The starting design is a 79-residue helical minibinder whose first helix lies along a largely hydrophobic patch on its target, a bacterial CheW-like domain-containing protein.

Target: MAQFHQFCTFFLDHFFLGLEVENVQEVIRYQSITRVPLAPPAVRGLINLRSQIVPAVDLRQFLELDQNVTKIPVETELDEDSEHLPLNVVVRTADEVISLLVDDVGEVLEISDNCFEKSPETLTGNARQLIRGAYKLTDQLLLILDTDKVVELTIFKPTLRN

Starting design: MKKISYSREFLYILIYSLEAFAEENGVTRKTFREFYLELIESANSLGFFDPDDDDYEDVQEAFQEFEELFQELLKKVPP

Backbone model:
Amino acid sequence: MAQFHQFCTFFLDHFFLGLEVENVQEVIRYQSITRVPLAPPAVRGLINLRSQIVPAVDLRQFLELDQNVTKIPVETELDEDSEHLPLNVVVRTADEVISLLVDDVGEVLEISDNCFEKSPETLTGNARQLIRGAYKLTDQLLLILDTDKVVELTIFKPTLRN
Amino acid sequence: MKKISYSREFLYILIYSLEAFAEENGVTRKTFREFYLELIESANSLGFFDPDDDDYEDVQEAFQEFEELFQELLKKVPP
């Protein structure tokens, strides 16, 4: 019997990303973020989620810088007019929980292992390490995040200098 | 379960922030102490120091270690 996996999908800028549903605790609307001054570059701050303290992680600059695209940083904290507030994809890792700040969520997709491919050659640096692989869909590429690498690179070994 | 959960990620974020500030130009011991207190207030605003929580003693121990790091870094900061 072919092995199928279900992915929670979401959008961050022009990226179409996915995580296995079993690693997603919940998807929730914008939550107030407690700032930590001079936090690691991808960490926007901390969220108290029903007595569970989780970091709010924004991967946008990690993905953008590694593709040689120069962009003005997105500052979600300064745009609190509420029209385009980020969503939280709350992700379980081994013993910990983080929140990924995303632009929007997609559908849950069920995809066969047979369609899995290695990461695109155009990914370099942090983006290459964050992406476990990809599924080529009809119109777009679904990039699968490695959640352990997300935590490692954004919190424990951050390399961005902003 | 109602206890406040903290993680090594949380502590590492505070440690990173404290170390980053200690490396800034023009840091004095006074401004470094003020920054440390700002990080403690961030943790307090999340409810980390609630004595009614089941893991209160573990949280206190973690922040004792953070304070010890602060005292070590303070010695490297100019008066």
């Amino acid at each position: 019997m072919a092995q199928f996996h279900q992915f929670c999908t979401f959008f961050l800028d022009h990226f179409f990303l996915g995580l296995e549903v079993e690693n997603v605790q919940e998807v929730i609307r914008y939550q107030s973020i407690t700032r930590v001054p001079l936090a690691p570059p991808a960490v926007r701050g901390l969220i108290n989620l029903r007595s569970q303290i989780v970091p709010a992680v924004d991967l946008r600059q990690f993905l953008e810088l590694d593709q040689n695209v120069t962009k003005i940083p997105v500052e979600t904290e300064l745009d609190e007019d509420s029209e385009h507030l980020p969503l939280n994809v709350v992700v379980r890792t081994a013993d910990e929980v983080i929140s990924l700040l995303v632009d929007d969520v997609g559908e849950v997709l069920e995809i066969s292992d047979n369609c899995f491919e290695k990461s695109p050659e155009t990914l370099t640096g942090n983006a290459r390490q964050l992406i476990r692989g990809a599924y080529k869909l009809t119109d777009q590429l679904l990039l699968i995040l490695d959640t352990d690498k997300v935590v490692e690179l954004t919190i424990f070994k951050p390399t961005l200098r902003n | 379960m109602k206890k406040i959960s903290y993680s090594r990620e949380f502590l590492y974020i505070l440690i990173y922030s404290l170390e980053a500030f200690a490396e800034e130009n023009g840091v004095t011991r006074k401004t470094f102490r003020e920054f440390y207190l700002e990080l403690i207030e961030s943790a307090n605003s999340l409810g980390f120091f609630d004595p009614d929580d089941d893991d209160y003693e573990d949280v206190q121990e973690a922040f004792q270690e953070f304070e010890e790091l602060f005292q070590e870094l303070l010695k490297k900061v100019p008066p």

The binder's Phe10, Ile13 and Tyr16 meet a surface that includes the target's Val36, Pro40, Val43, Leu46 and Pro55. Its second helix rests near the target's Thr34 and Pro37, while Ser5, in its opening loop, forms backbone hydrogen bonds with the target's Ser51 and Ile53. All structures and binding effects here are computed, and none was measured.

## Mutant 1

The binder takes alanine in place of Glu9 and glutamine in place of Ile15. Glu9 lies against the target's Glu96, Ile155 and Phe156, while Ile15 makes no lasting contact.

The pair is predicted to be strongly beneficial and becomes the best design so far. Ala9 keeps those neighbors and adds a backbone hydrogen bond to Glu96, and Gln15 stays off the interface. Relief of repulsion between the glutamates is a likely reason, though neither substitution is tested alone.

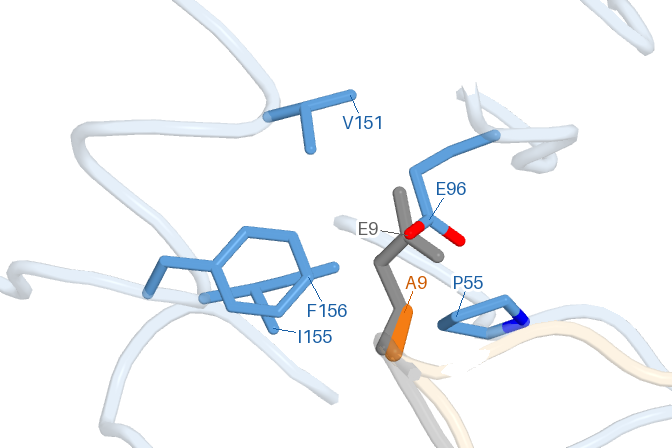
Alanine in place of Glu9 near the target's Glu96, Ile155 and Phe156, with the old side chain gray, the new one orange and target residues blue. Only one of the repeated predictions is pictured each time, with dashes for its possible hydrogen bonds; only those that persist from model to model count as bonds in the text.

## Mutant 2

Next come alanine in place of Arg8, which grazes the target's Glu96 and Phe156, and aspartate in place of Ser17, which hydrogen-bonds to the backbone of the target's Pro37.

This mutant ranks far lower, and its position on the target becomes uncertain. Serine can donate a hydrogen bond to a backbone carbonyl and charged aspartate cannot, which may explain the drop. Losing the arginine could also matter.

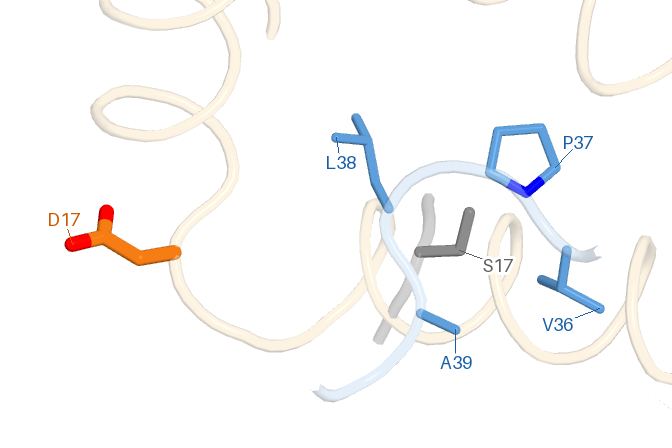
Aspartate in place of Ser17, overlaid on the earlier pose beside the target's Pro37 and Leu38.

## Mutant 3

Leucine goes in place of Ala9, beside the target's Glu96, Ile155 and Phe156, and arginine in place of Phe35, which rests on the target's Pro37.

The predicted effect is strongly deleterious. Leu9 reaches the target's Pro55 but loses the backbone bond to Glu96, and Arg35 only brushes Pro37. Leucine may be too bulky for such a close approach, or arginine may disturb the binder's hydrophobic packing.

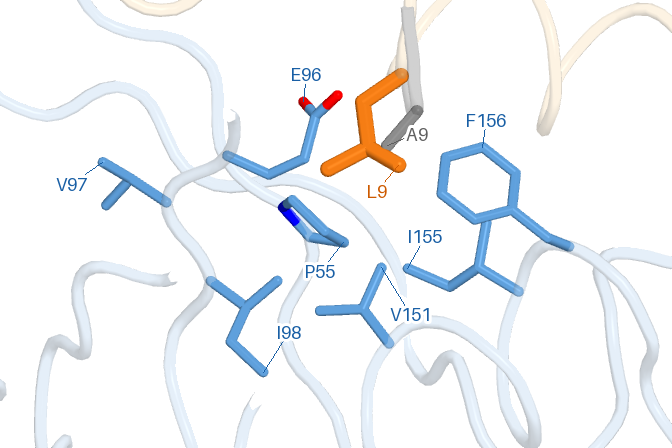
Leucine in place of Ala9 among the target's Pro55, Glu96, Ile155 and Phe156.

## Mutant 4

This mutant has valine in place of Tyr12 and leucine in place of Ile13. Tyr12 touches the target's Ile155 and Phe156 and hydrogen-bonds to the Phe156 backbone. Ile13 nestles among the target's Val36, Pro40, Val43, Pro55 and Ile155.

It ranks far below the best design so far. Val12 keeps the nonpolar contacts but not the hydrogen bond, and Leu13 loses Val36. Either could be costly: valine is short and nonpolar, and leucine branches differently from isoleucine.

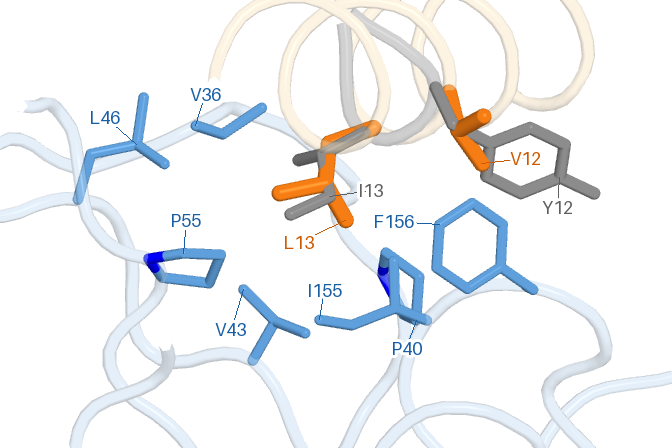
Valine in place of Tyr12 and leucine in place of Ile13, with the target's Val36, Pro55, Ile155 and Phe156.

## Mutant 5

The second helix receives tyrosine in place of Leu39, which skims the target's Val36 and Pro37, and phenylalanine in place of Leu46. That leucine touches the target's Thr34, Leu46 and Ile53, and its backbone hydrogen-bonds to the target's Asn48.

The substitutions are predicted to be highly deleterious, and no reliable binding arrangement emerges. The larger rings may crowd the interface or the binder's own core.

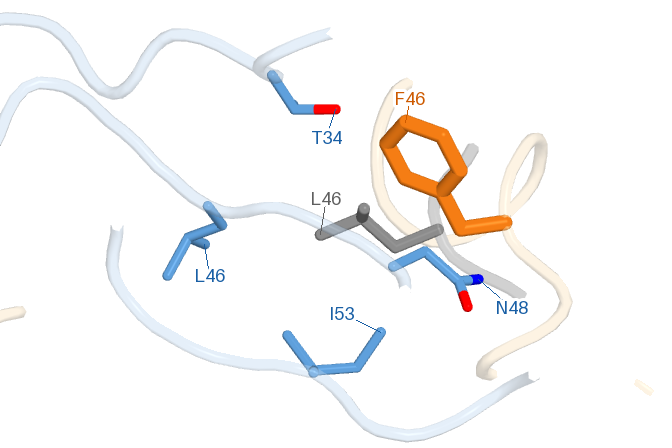
Phenylalanine in place of the binder's Leu46, overlaid on the earlier pose near the target's Thr34, Leu46, Asn48 and Ile53.

## Mutant 6

Here lysine stands in place of Ile4, which touches the target's Ser51 and Ile53, and arginine in place of Tyr12, the partner of the target's Ile155 and Phe156.

The result is predicted to be neutral, so neither is kept. Lys4 retains only Ser51, and the binder's Ser5 loses its backbone bonds. Arg12 reproduces tyrosine's contacts, including the hydrogen bond that valine lacked. This suggests that a long side chain with a donor at its tip can serve at position 12.

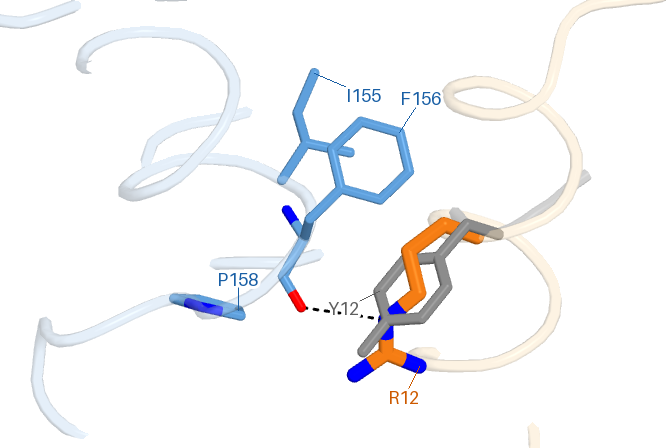
Arginine in place of Tyr12 beside the target's Ile155 and Phe156.

## Mutant 7

The substitutions are leucine in place of Tyr6, lightly touching the target's Ile53, and valine in place of Glu24, which lies against the target's Leu38.

The mutant ranks lower. Leu6 has no stable contact, and Val24 hardly reaches Leu38. Both side chains are shorter than before, so lost reach at the edges of the interface is a plausible cause.

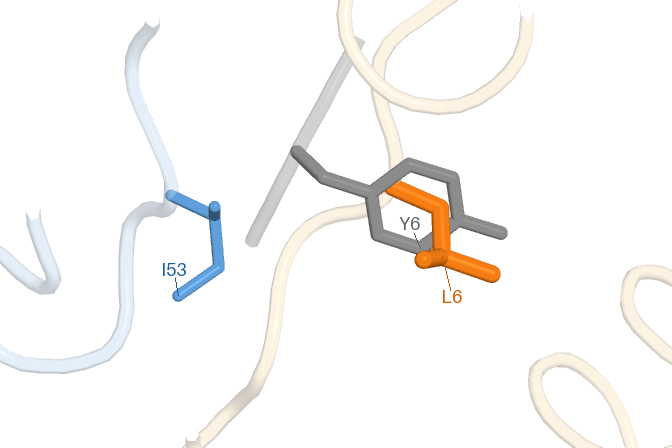
Leucine in place of Tyr6 near the target's Ile53.

## Mutant 8

Valine goes in place of Ile13, in the hydrophobic patch around the target's Val36 and Pro55. Tyrosine goes in place of Val59, a third-helix residue with no regular target contact.

The combination is predicted to be beneficial and is carried forward. Tyr59 leans on the target's Ile53 and hydrogen-bonds to its backbone. Val13 keeps Val36, unlike leucine, and trades the target's Ile155 for its Leu46. The binder shifts, losing the Ser5 backbone bonds while Ala9 meets the target's Pro55 and Leu14 meets the target's Leu46. The new tyrosine anchor, a closer fit of the smaller valine, or both may be responsible.

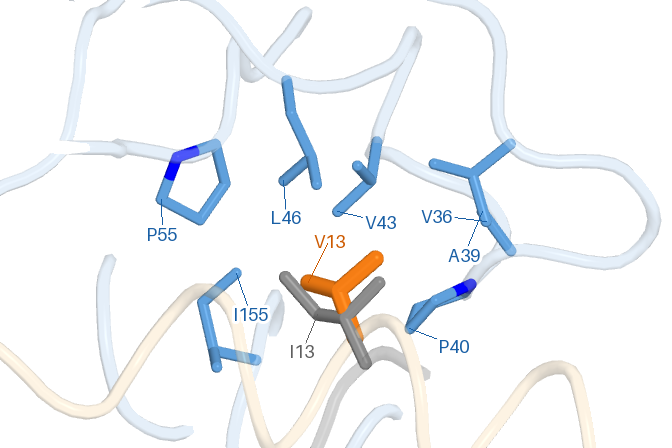
Valine in place of Ile13 among the target's Val36, Pro40, Val43, Leu46 and Pro55.

## Mutant 9

This mutant carries leucine in place of Ile4, which now touches the target's Arg92 and Asp95 and forms a backbone hydrogen bond to its Gln52. It also has phenylalanine in place of Tyr16, which covers the target's Ala39, Pro40 and Pro158.

The ranking is essentially unchanged, and the best design so far stands. Leu4 loses its hold on the target, while Phe16 keeps all of tyrosine's partners. The ring at position 16 therefore seems to matter more than the hydroxyl.

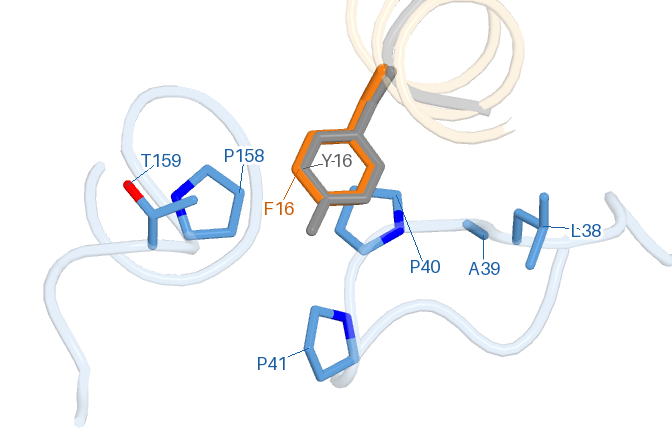
Phenylalanine in place of Tyr16 by the target's Ala39, Pro40 and Pro158.

## Mutant 10

Tryptophan is tried in place of Tyr6, now grazing the target's Gln52 and Asp95. With it comes aspartate in place of Ala9, which touches the target's Pro55 and bonds through its backbone to the target's Glu96.

A strongly deleterious effect is predicted. Trp6 finds no lasting partner. Asp9 hydrogen-bonds to the backbone of the target's Val97 but puts negative charge beside Glu96 again, and the binder's Tyr59 stops resting against the target's Ile53. Repulsion is a likely contributor, as with the original glutamate.

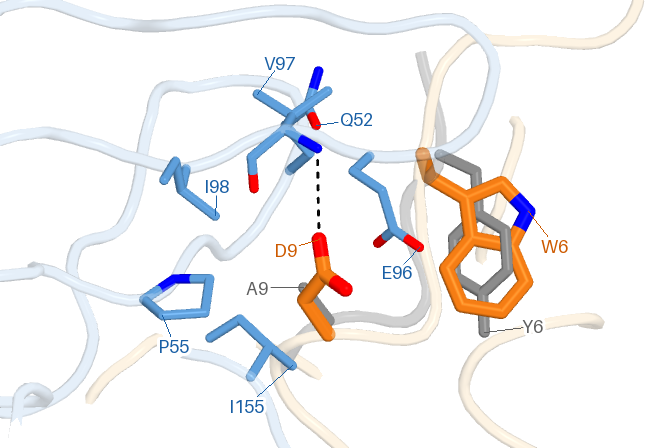
Aspartate in place of Ala9 and tryptophan in place of Tyr6, with the target's Gln52, Pro55, Glu96 and Val97.

## Mutant 11

The binder gets tyrosine in place of Ile4, near the target's Gln52, Arg92 and Asp95, and valine in place of Leu39, at the fringe of the target's Val36 and Pro37.

This version ranks higher and becomes the best design so far. Neither new residue holds a target contact. The binder's Phe48 gains the target's Leu46, while other contacts fade, including Phe10's with the target's Ile53. These changes do not clearly explain the gain.

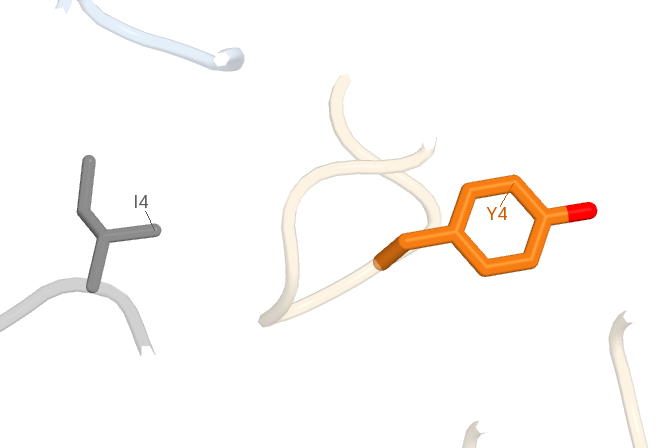
Tyrosine in place of Ile4, with the old binder overlaid on the new pose and no target residue close enough to draw.

## Mutant 12

Tyrosine is put in place of Ser5 and lysine in place of Leu74. Neither original residue consistently touches the target at this point.

The mutant ranks much lower and cannot be placed on the target with confidence. Contacts offer no explanation, though a charge at position 74 might unsettle the binder's helical packing.

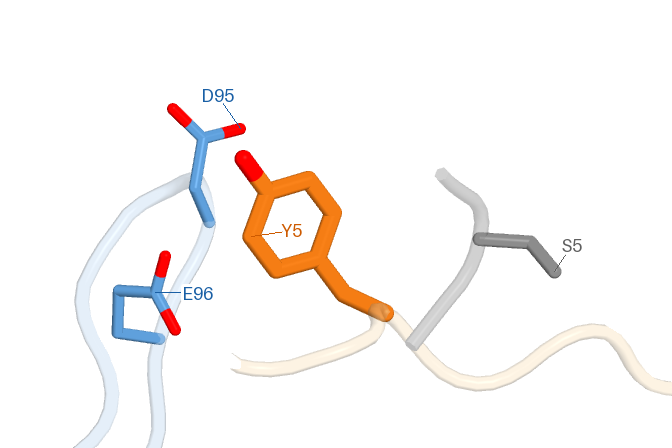
Tyrosine in place of Ser5, overlaid on the earlier pose near the target's Asp95 and Glu96.

## Mutant 13

This one has phenylalanine in place of Ala43 and threonine in place of Asp52, both at binder positions without stable target contacts.

Together they are predicted to be deleterious. Phe43 reaches the target's Ile53, Thr52 stays clear, and the binder's Phe48 loses the target's Leu46. The added ring may displace its neighbors, or removing Asp52 may alter the binder's loop.

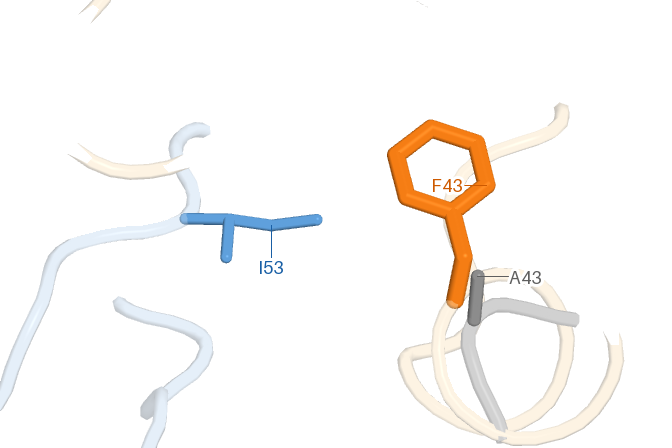
Phenylalanine in place of Ala43 beside the target's Ile53.

## Mutant 14

Threonine in place of Asp52 returns, now with glutamate in place of Phe49. Both loop residues sit away from any lasting target contact.

The ranking is lower than for the best design so far. Neither replacement engages the target, yet the binder's Phe48 again loses the target's Leu46, and Glu24 loses the target's Leu38. The shared threonine is a suspect, perhaps through loop shape, but it is never tested alone.

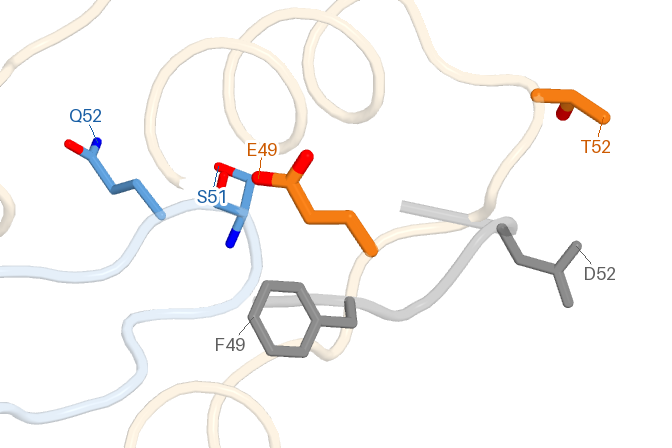
Glutamate in place of Phe49 and threonine in place of Asp52 near the target's Ser51 and Gln52, with the old binder overlaid on the new pose.

## Mutant 15

Arginine goes in place of Ser7, which hydrogen-bonds to the target's Glu96 and the backbone of its Val97. Glutamate goes in place of Phe48, which lies against the target's Leu46 and Ile53.

The pair is predicted to be strongly deleterious. Arg7 loses serine's contacts, and Glu48 only brushes the target's Asn48 and Ser51. The binder's Arg8 exchanges its backbone bond to Glu96 for a salt bridge, apparently too little to offset the lost hydrogen bonds and hydrophobic cover.

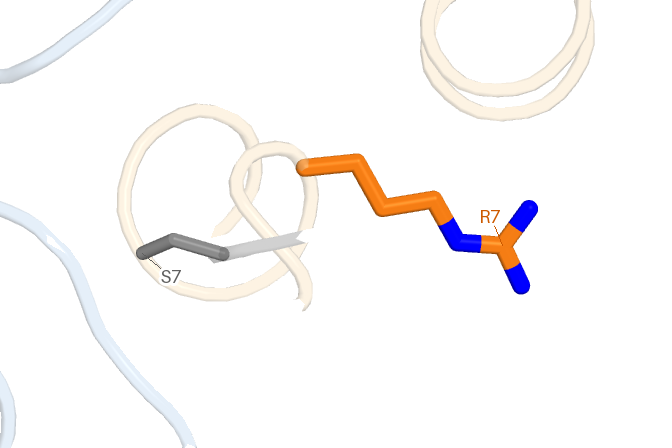
Arginine in place of Ser7, with the old binder overlaid on the new pose and no target residue close enough to draw.

## What the predictions favor

The best design overall is mutant 11, which carries Tyr4, Ala9, Val13, Gln15, Val39 and Tyr59. It ranks far higher than the start and has a confidently predicted interface.

Final design: MKKYSYSRAFLYVLQYSLEAFAEENGVTRKTFREFYLEVIESANSLGFFDPDDDDYEDYQEAFQEFEELFQELLKKVPP

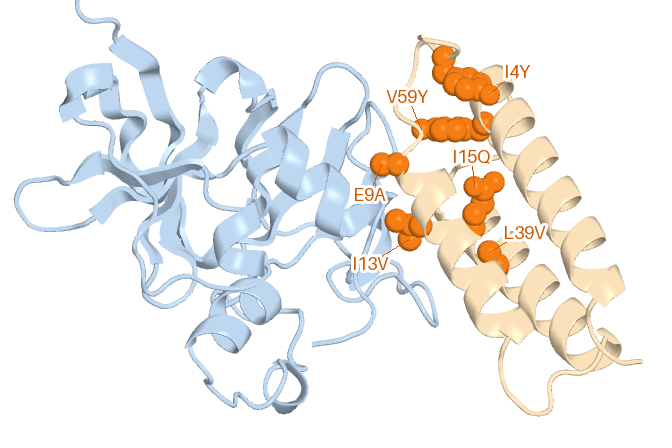
The final complex, with the target pale blue, the binder pale orange and side chains that differ from the start as orange spheres.

The predictions favor a hydrophobic first helix, with the binder's Phe10, Val13 and Leu14 covering the patch around the target's Val36, Leu46 and Pro55, and Ala20 and Phe21 meeting its Leu38. Binder position 9 does best with small, uncharged alanine beside the target's Glu96. Position 12 suits a long hydrogen-bond donor near the target's Phe156, and position 16 an aromatic ring against its Pro40.

Serines at binder positions 7 and 17 supply hydrogen bonds to the target's backbone. Around the target's Ile53, the favored binder residues are Leu46, Phe48 and Tyr59, the last adding a hydrogen bond of its own.

Because substitutions came in pairs, the warnings are inferences: avoid acid or bulk at binder position 9, charge at 7, 17, 35 or 48, and large rings at 39, 43 or 46.